Student: The target is a WD40 repeat domain-containing protein from an unclassified Nostoc.

Target sequence: MSTLATYSEHVTCVAISPDGRTVVSGSADKTIRIWPKRILTGHSACINCVAISPDSQILVSGSDDKTINVWNLNTGEKICTLVGHTGLVLSVAFSPNGKNLVSGGDDGKIKLWDLSTKEDICTRNGHSGDVNALVFSLDGQIFISGGGDNMIKMWRIY

Starting minibinder: MRISIEDAQALAEKLTKKGYQPDIGPVDPENPNKISIAFYNKKGKPALRLFVDGDDGYVEVEELED

Structure prediction before any mutation:
């Protein structure tokens, strides 16, 4: 039995599934690993961020290729590609109920997505620099963004 | 010691963004369901290891030794 060659040259992001069963990593080599042995290909540039849905069924990845891919965590199959950012996708976060995704780019934009329709609902000019940190509150009523403009901003979901 | 999955995720994400390169892999090749995420500081000195195996909603944390 071969030892898994587990070491990407440059791991850029990691996620642990909420059910505690799965580790995912994204890499500058354009691949995503679902450990111990599944490799996801499809992005054409560096992976900057990964996130796993609250039900541990969906993986999302944001990339320098300006897209977000949505993957079935259990099968590794790509479900869809979310297109709309005009710059690099630097951060993604799920709402606590798993129905929405927020994403941030180096274009300073924040996008809110409806995962059932796979469409962006809303785009905001979030920061005058890149948007590299996003987190939802536990009840999903707000999220907080951090940017390269050295600002932290709070956003309410209506 | 043990921490919540949420805290383990936040810690792993923060360390990776700060430039701590994670060393990820199965703890035991014969039982690959337990995955270790090991972090070393930028000077290569050990910091900590997280064990992810799906038990009890917690992640084990172990301080790394040289």
């Amino acid at each position: 039995m071969s030892t898994l060659a587990t070491y990407s040259e440059h791991v850029t992001c990691v996620a642990i599934s909420p059910d505690g069963r799965t580790v995912v990593s994204g890499s500058a080599d354009k691949t995503i690993r679902i450990w111990p042995k599944r490799i996801l290909t499809g992005h054409s540039a560096c992976i900057n961020c990964v996130a796993i849905s609250p039900d541990s069924q969906i993986l999302v990845s944001g990339s320098d290729d300006k897209t977000i891919n949505v993957w079935n965590l259990n099968t590794g199959e790509k479900i869809c590609t979310l297109v709309g950012h005009t710059g690099l996708v630097l951060s993604v976060a799920f709402s606590p109920n798993g129905k929405n995704l927020v994403s941030g780019g180096d274009d300073g934009k924040i996008k809110l997505w409806d995962l059932s329709t796979k469409e962006d609902i809303c785009t905001r000019n979030g920061h005058s620099g890149d948007v590299n940190a996003l987190v939802f509150s536990l009840d999903g009523q707000i999220f907080i963004s951090g940017g390269g403009d050295n600002m932290i901003k709070m956003w309410r979901i209506y | 010691m043990r921490i919540s999955i949420e805290d383990a995720q936040a810690l792993a994400e923060k360390l990776t963004k700060k430039g701590y390169q994670p060393d990820i892999g199965p703890v035991d090749p014969e039982n690959p369901n337990k995955i270790s995420i090991a972090f070393y500081n930028k000077k290569g000195k050990p910091a900590l290891r997280l064990f992810v195996d799906g038990d009890d909603g917690y992640v084990e944390v172990e301080e790394l030794e040289d």

Tutor: All structures and binding effects here are computed, not measured, and may be mistaken.

Student: What do the binder mutations I5→E, P26→Y, P32→I and D53→S do together? I5 rests against target P18 and G20, both prolines meet target P36, and D53 grazes target G20.

Tutor: The modelled interface deteriorates sharply, leaving no reliable pose. Losing nonpolar contact at position 5 may hurt, but no single mutation can be blamed.

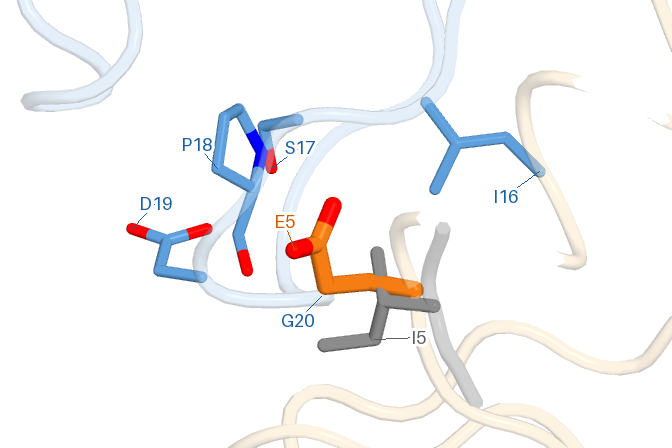
Binder I5→E near target P18 and G20, with the old side chain gray, the new one orange and target residues blue. These views use one predicted model apiece and draw its polar contacts as dashes; a bond that most other predictions lack is treated as absent in the text.

Student: What about Q9→A? This first-helix glutamine hydrogen-bonds to the backbone of target V14 and I16 and touches A15.

Tutor: Predicted affinity is far lower, and the binder's placement becomes uncertain. Alanine cannot make those hydrogen bonds, which probably anchor the helix.

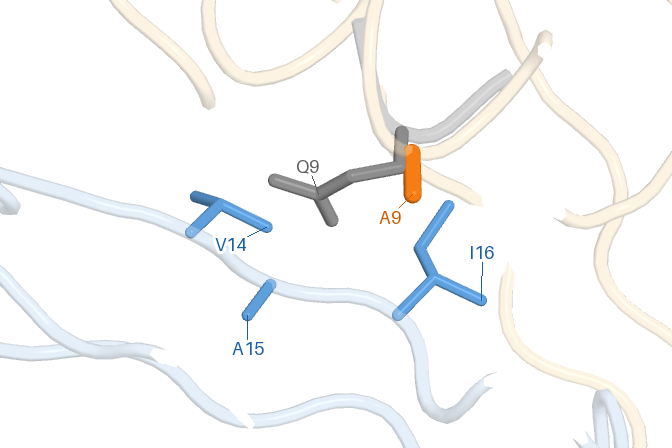
Binder Q9→A beside target V14, A15 and I16.

Student: And I5→F, E13→F, G25→E and I35→V? I5 meets target P18 and G20, E13 brushes target V14, and G25 brushes target W35. Strand residue I35 contacts target V23, W35 and P36.

Tutor: This is predicted to diminish binding greatly. F5 meets target D19 and G20, F13 reaches target A133, and E25 finds no lasting partner. The shorter V35 keeps only target V23, one possible cause among several.

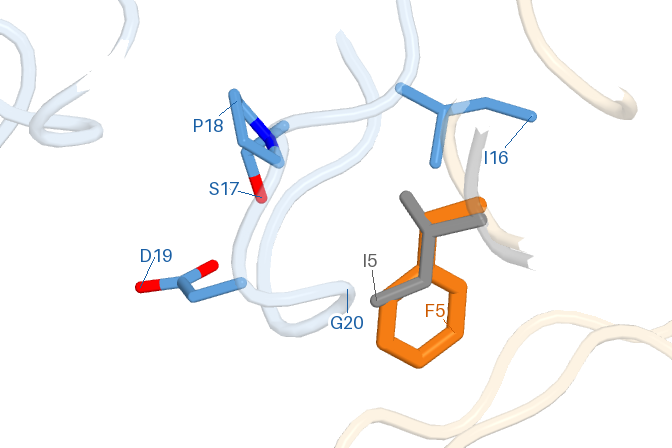
Binder I5→F near target P18, D19 and G20.

Student: How about A8→T, T16→I, G25→E and G54→W? A8 and G25 skim target I16 and W35, respectively. T16 lies against target T12 and C13, while G54 shares a backbone hydrogen bond with target G20.

Tutor: Predicted affinity falls steeply, with no dependable pose. Every replacement is larger, so crowding is plausible, though its location is unclear.

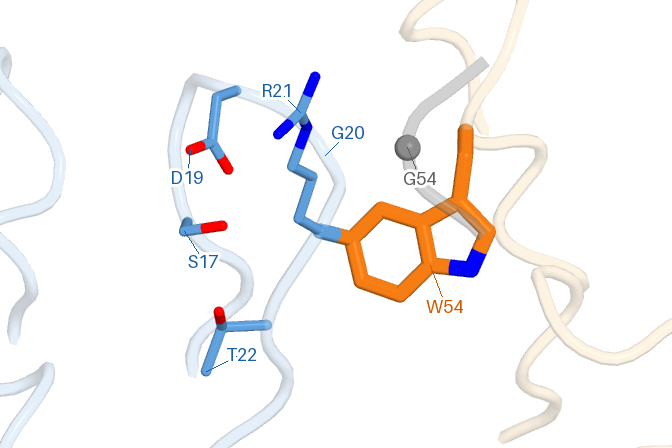
Binder G54→W near target G20, R21 and T22.

Student: What happens with I5→S, A12→S, K17→W and I37→L? I5 touches target P18 and G20, and A12 grazes target V14. K17 hydrogen-bonds to target N132's backbone, and I37 sits against target I16 and V23.

Tutor: The modelled interface deteriorates badly, and the binder shifts. S5 hydrogen-bonds to target P18's backbone, W17 meets target A133, and L37 contacts target V14 and I16 but loses V23. The new contacts apparently cannot offset the disturbed fit.

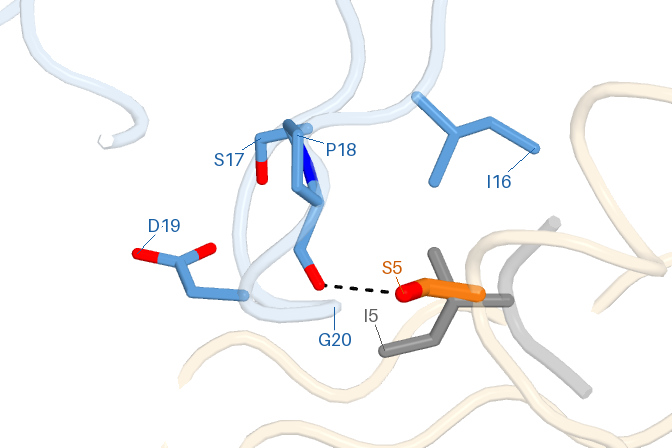
Binder I5→S near target P18 and G20.

Student: Does P32→Q matter? That loop proline leans on target P36.

Tutor: Predicted affinity is essentially unchanged, so the starting sequence remains the working design. Glutamine also meets target P36, suggesting that the ring is dispensable.

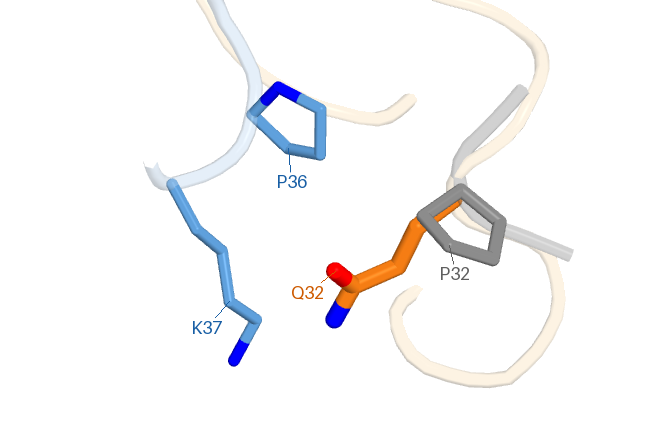
Binder P32→Q beside target P36 and K37.

Student: What about V52→Y, in the third strand? The valine nestles against target I16 and V23.

Tutor: It is predicted to diminish binding severely, and no convincing pose emerges. Tyrosine is probably too large for this nonpolar spot.

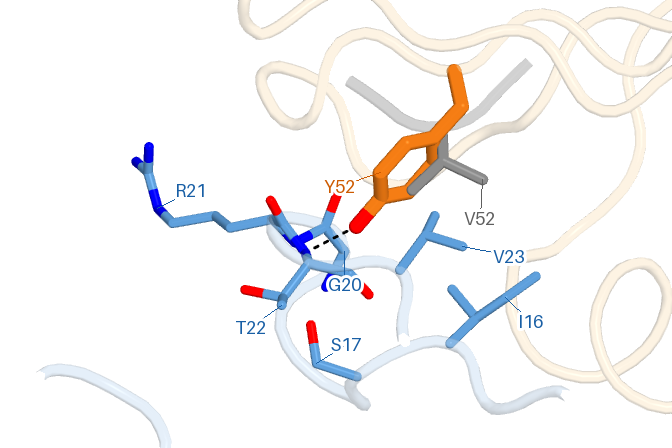
Binder V52→Y near target I16 and V23.

Student: And A8→R, where the helix only just reaches target I16?

Tutor: Predicted affinity is much lower, without a trustworthy pose. A long, charged side chain likely fits poorly so close to that isoleucine.

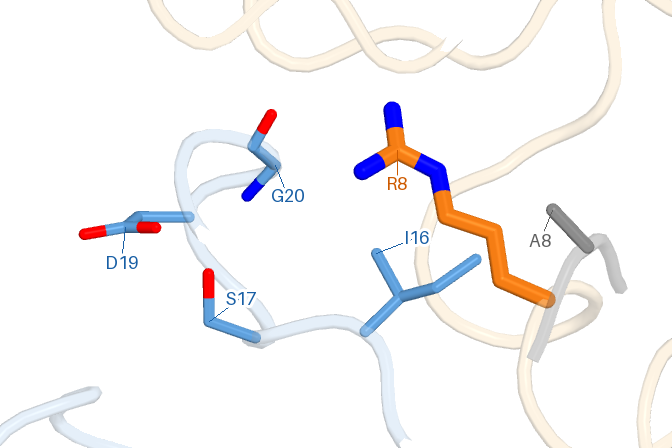
Binder A8→R near target I16 and S17, with the variant overlaid on the earlier design's pose.

Student: What does P32→A do to the contact with target P36?

Tutor: The modelled interface holds steady, and the working design stays. Alanine still touches target P36, so a small side chain seems sufficient.

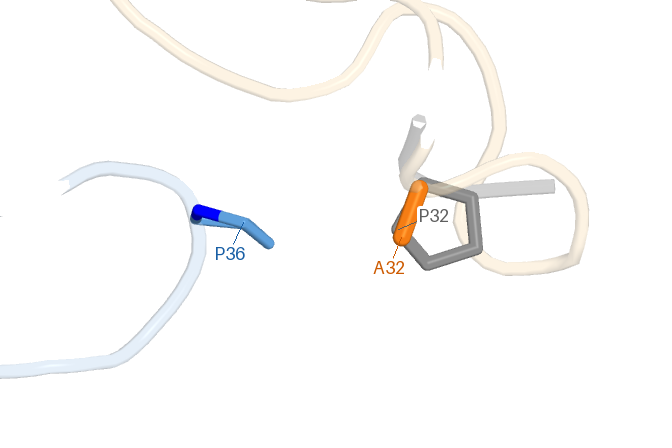
Binder P32→A beside target P36.

Student: How does G54→L fare? This is the loop glycine whose backbone bonds to target G20.

Tutor: It is predicted to boost binding, and this variant becomes the working design. L54 lies against target R21 and T22, probably burying surface that glycine cannot cover, which appears to outweigh the lost hydrogen bond. Binder V27 also gains contact with target W35, while binder P26 leaves target P36. The earlier tryptophan came with other mutations, so the size limit here is unknown.

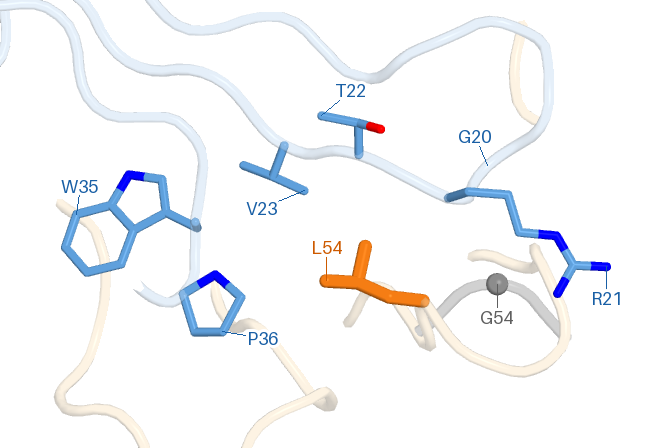
Binder G54→L near target G20, R21 and T22, with the old binder overlaid on the new pose.

Student: What about I37→F? That second-strand isoleucine now contacts target V14 and I16.

Tutor: The modelled interface deteriorates drastically, with no credible pose. Both residues are hydrophobic, so shape is the likely problem: a rigid ring may not fit where a branched chain does.

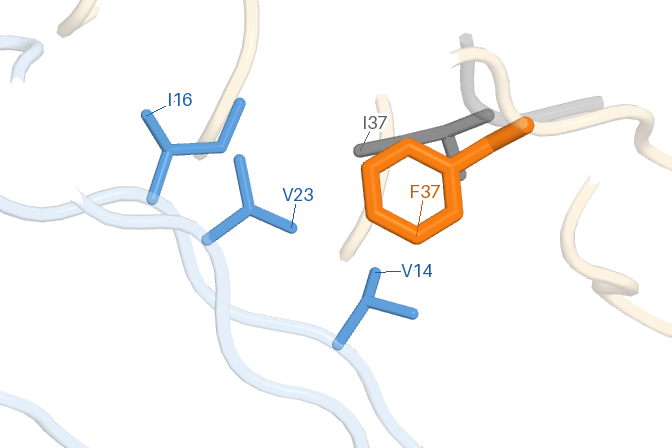
Binder I37→F near target V14, I16 and V23.

Student: And I5→P, E6→R, L48→V and D56→K? I5 now touches target I16, P18 and G20. E6 and L48 have no stable target partner, and D56 brushes target R21.

Tutor: Predicted affinity is higher, and all four mutations join the working design. P5 fits against target P18, D19 and G20, and R6 adds contact with P18. V48 stays off the interface, and K56 only grazes target R21. Proline often suits the start of a helix, and the pair may cup the target loop better, but the credit cannot be divided.

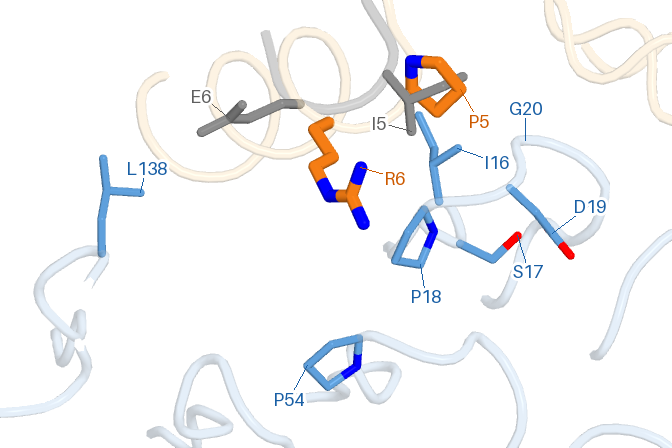
Binder I5→P and E6→R near target P18, D19 and G20.

Student: What does T16→I do alone? The helix threonine now scarcely reaches target T12.

Tutor: Predicted affinity hardly moves, so it is not adopted. The isoleucine meets target C13, but binder I37 loses contact with target V14 and V23, perhaps cancelling any gain.

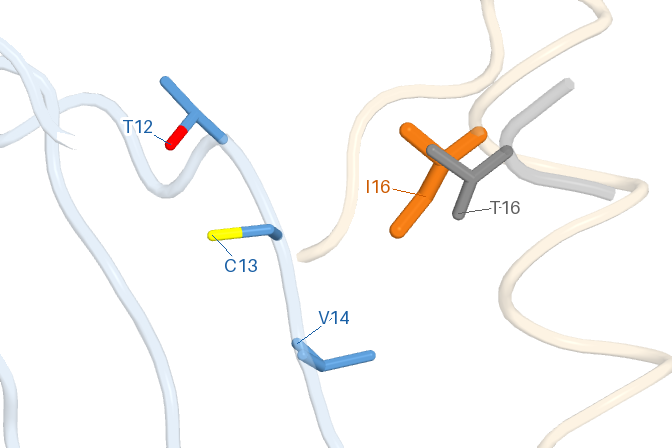
Binder T16→I beside target T12, C13 and V14.

Student: How about I24→R, V27→F, P32→W and V52→M? I24 contacts target S25 and W35, and V27 contacts target W35 and P36. P32 skims target P36, and V52 meets target V23.

Tutor: Together they are predicted to diminish binding heavily, and the pose is unresolved. Added bulk and charge may disrupt the nonpolar patch around target W35, though the culprit is uncertain.

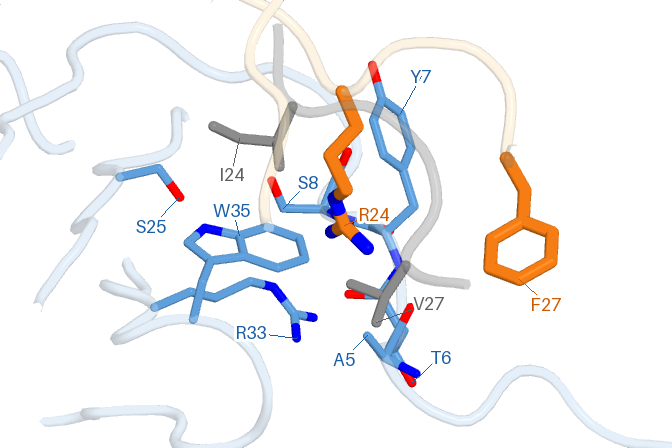
Binder I24→R and V27→F near target S25, R33 and W35, with the variant overlaid on the earlier design's pose.

Student: And Y58→E, in the fourth strand? The tyrosine has no consistent target contact.

Tutor: The modelled interface is about as good as before, and Y58 stays. Glutamate just brushes target G20, so the position seems peripheral.

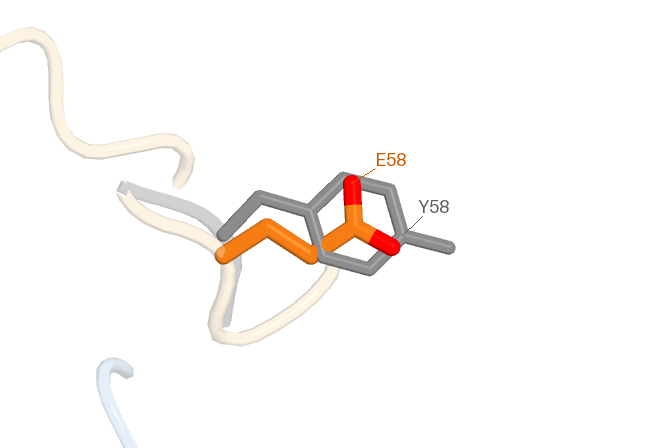
Binder Y58→E, with no target residue near enough to draw.

Student: What about P5→L, Q9→K, D23→V and I24→N? P5 meets target P18, D19 and G20, while Q9 touches target A15 and bonds to I16's backbone. D23 grazes target V11, and I24 contacts target S25 and W35.

Tutor: Predicted affinity is far lower, and no pose can be trusted. Lysine cannot both donate and accept hydrogen bonds as glutamine does. That would fit the Q9→A result, although the other mutations may contribute.

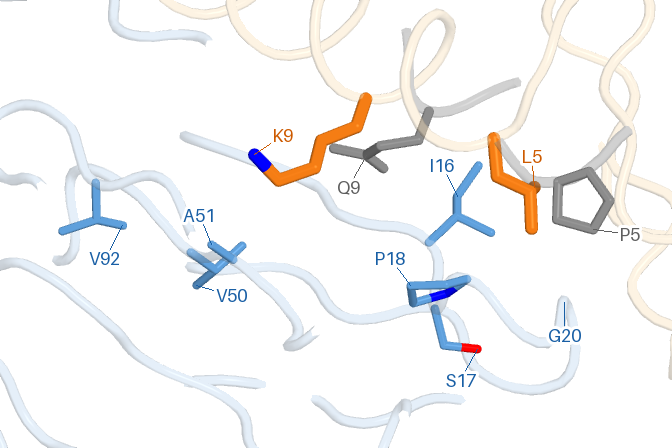
Binder P5→L and Q9→K near target I16, P18 and G20.

Student: Does D23→E change anything? The first-strand aspartate makes only glancing contact with target V11.

Tutor: Predicted affinity stays roughly level, and D23 is retained. Glutamate keeps the charge and has no regular target partner, which suggests this side chain contributes little.

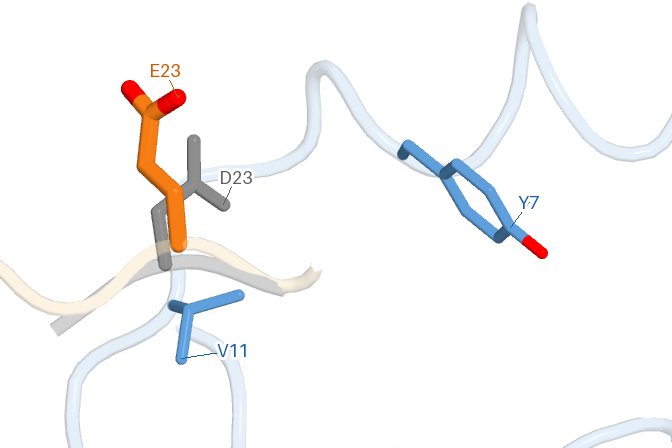
Binder D23→E near target Y7 and V11.

Student: Which design comes out best overall?

Tutor: The one carrying G54→L, I5→P, E6→R, L48→V and D56→K. Its predicted affinity is far higher than at the start, and its interface is modelled with confidence.

Final sequence: MRISPRDAQALAEKLTKKGYQPDIGPVDPENPNKISIAFYNKKGKPAVRLFVDLDKGYVEVEELED

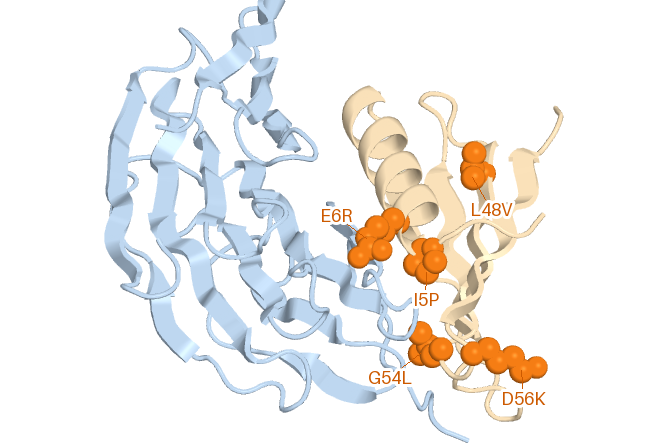
The final complex, with the target pale blue, the binder pale orange and side chains that differ from the start as orange spheres.

Student: So what does this target want from a binder?

Tutor: The predictions favor a snug, mostly nonpolar face anchored by binder Q9, which hydrogen-bonds to target I16's backbone. They favor branched aliphatic residues at binder positions 37 and 52, against the target's V14, I16 and V23 patch, and leucine at 54 against target R21 and T22. Binder I24, V27 and I35 cover target W35, while P5 and R6 sit by target P18, though none of these was changed alone.

Binder positions 16, 23, 32 and 58 tolerate the single mutations tried. The predictions argue against losing Q9, putting a long charged residue at 8, or placing aromatic rings at 37 or 52.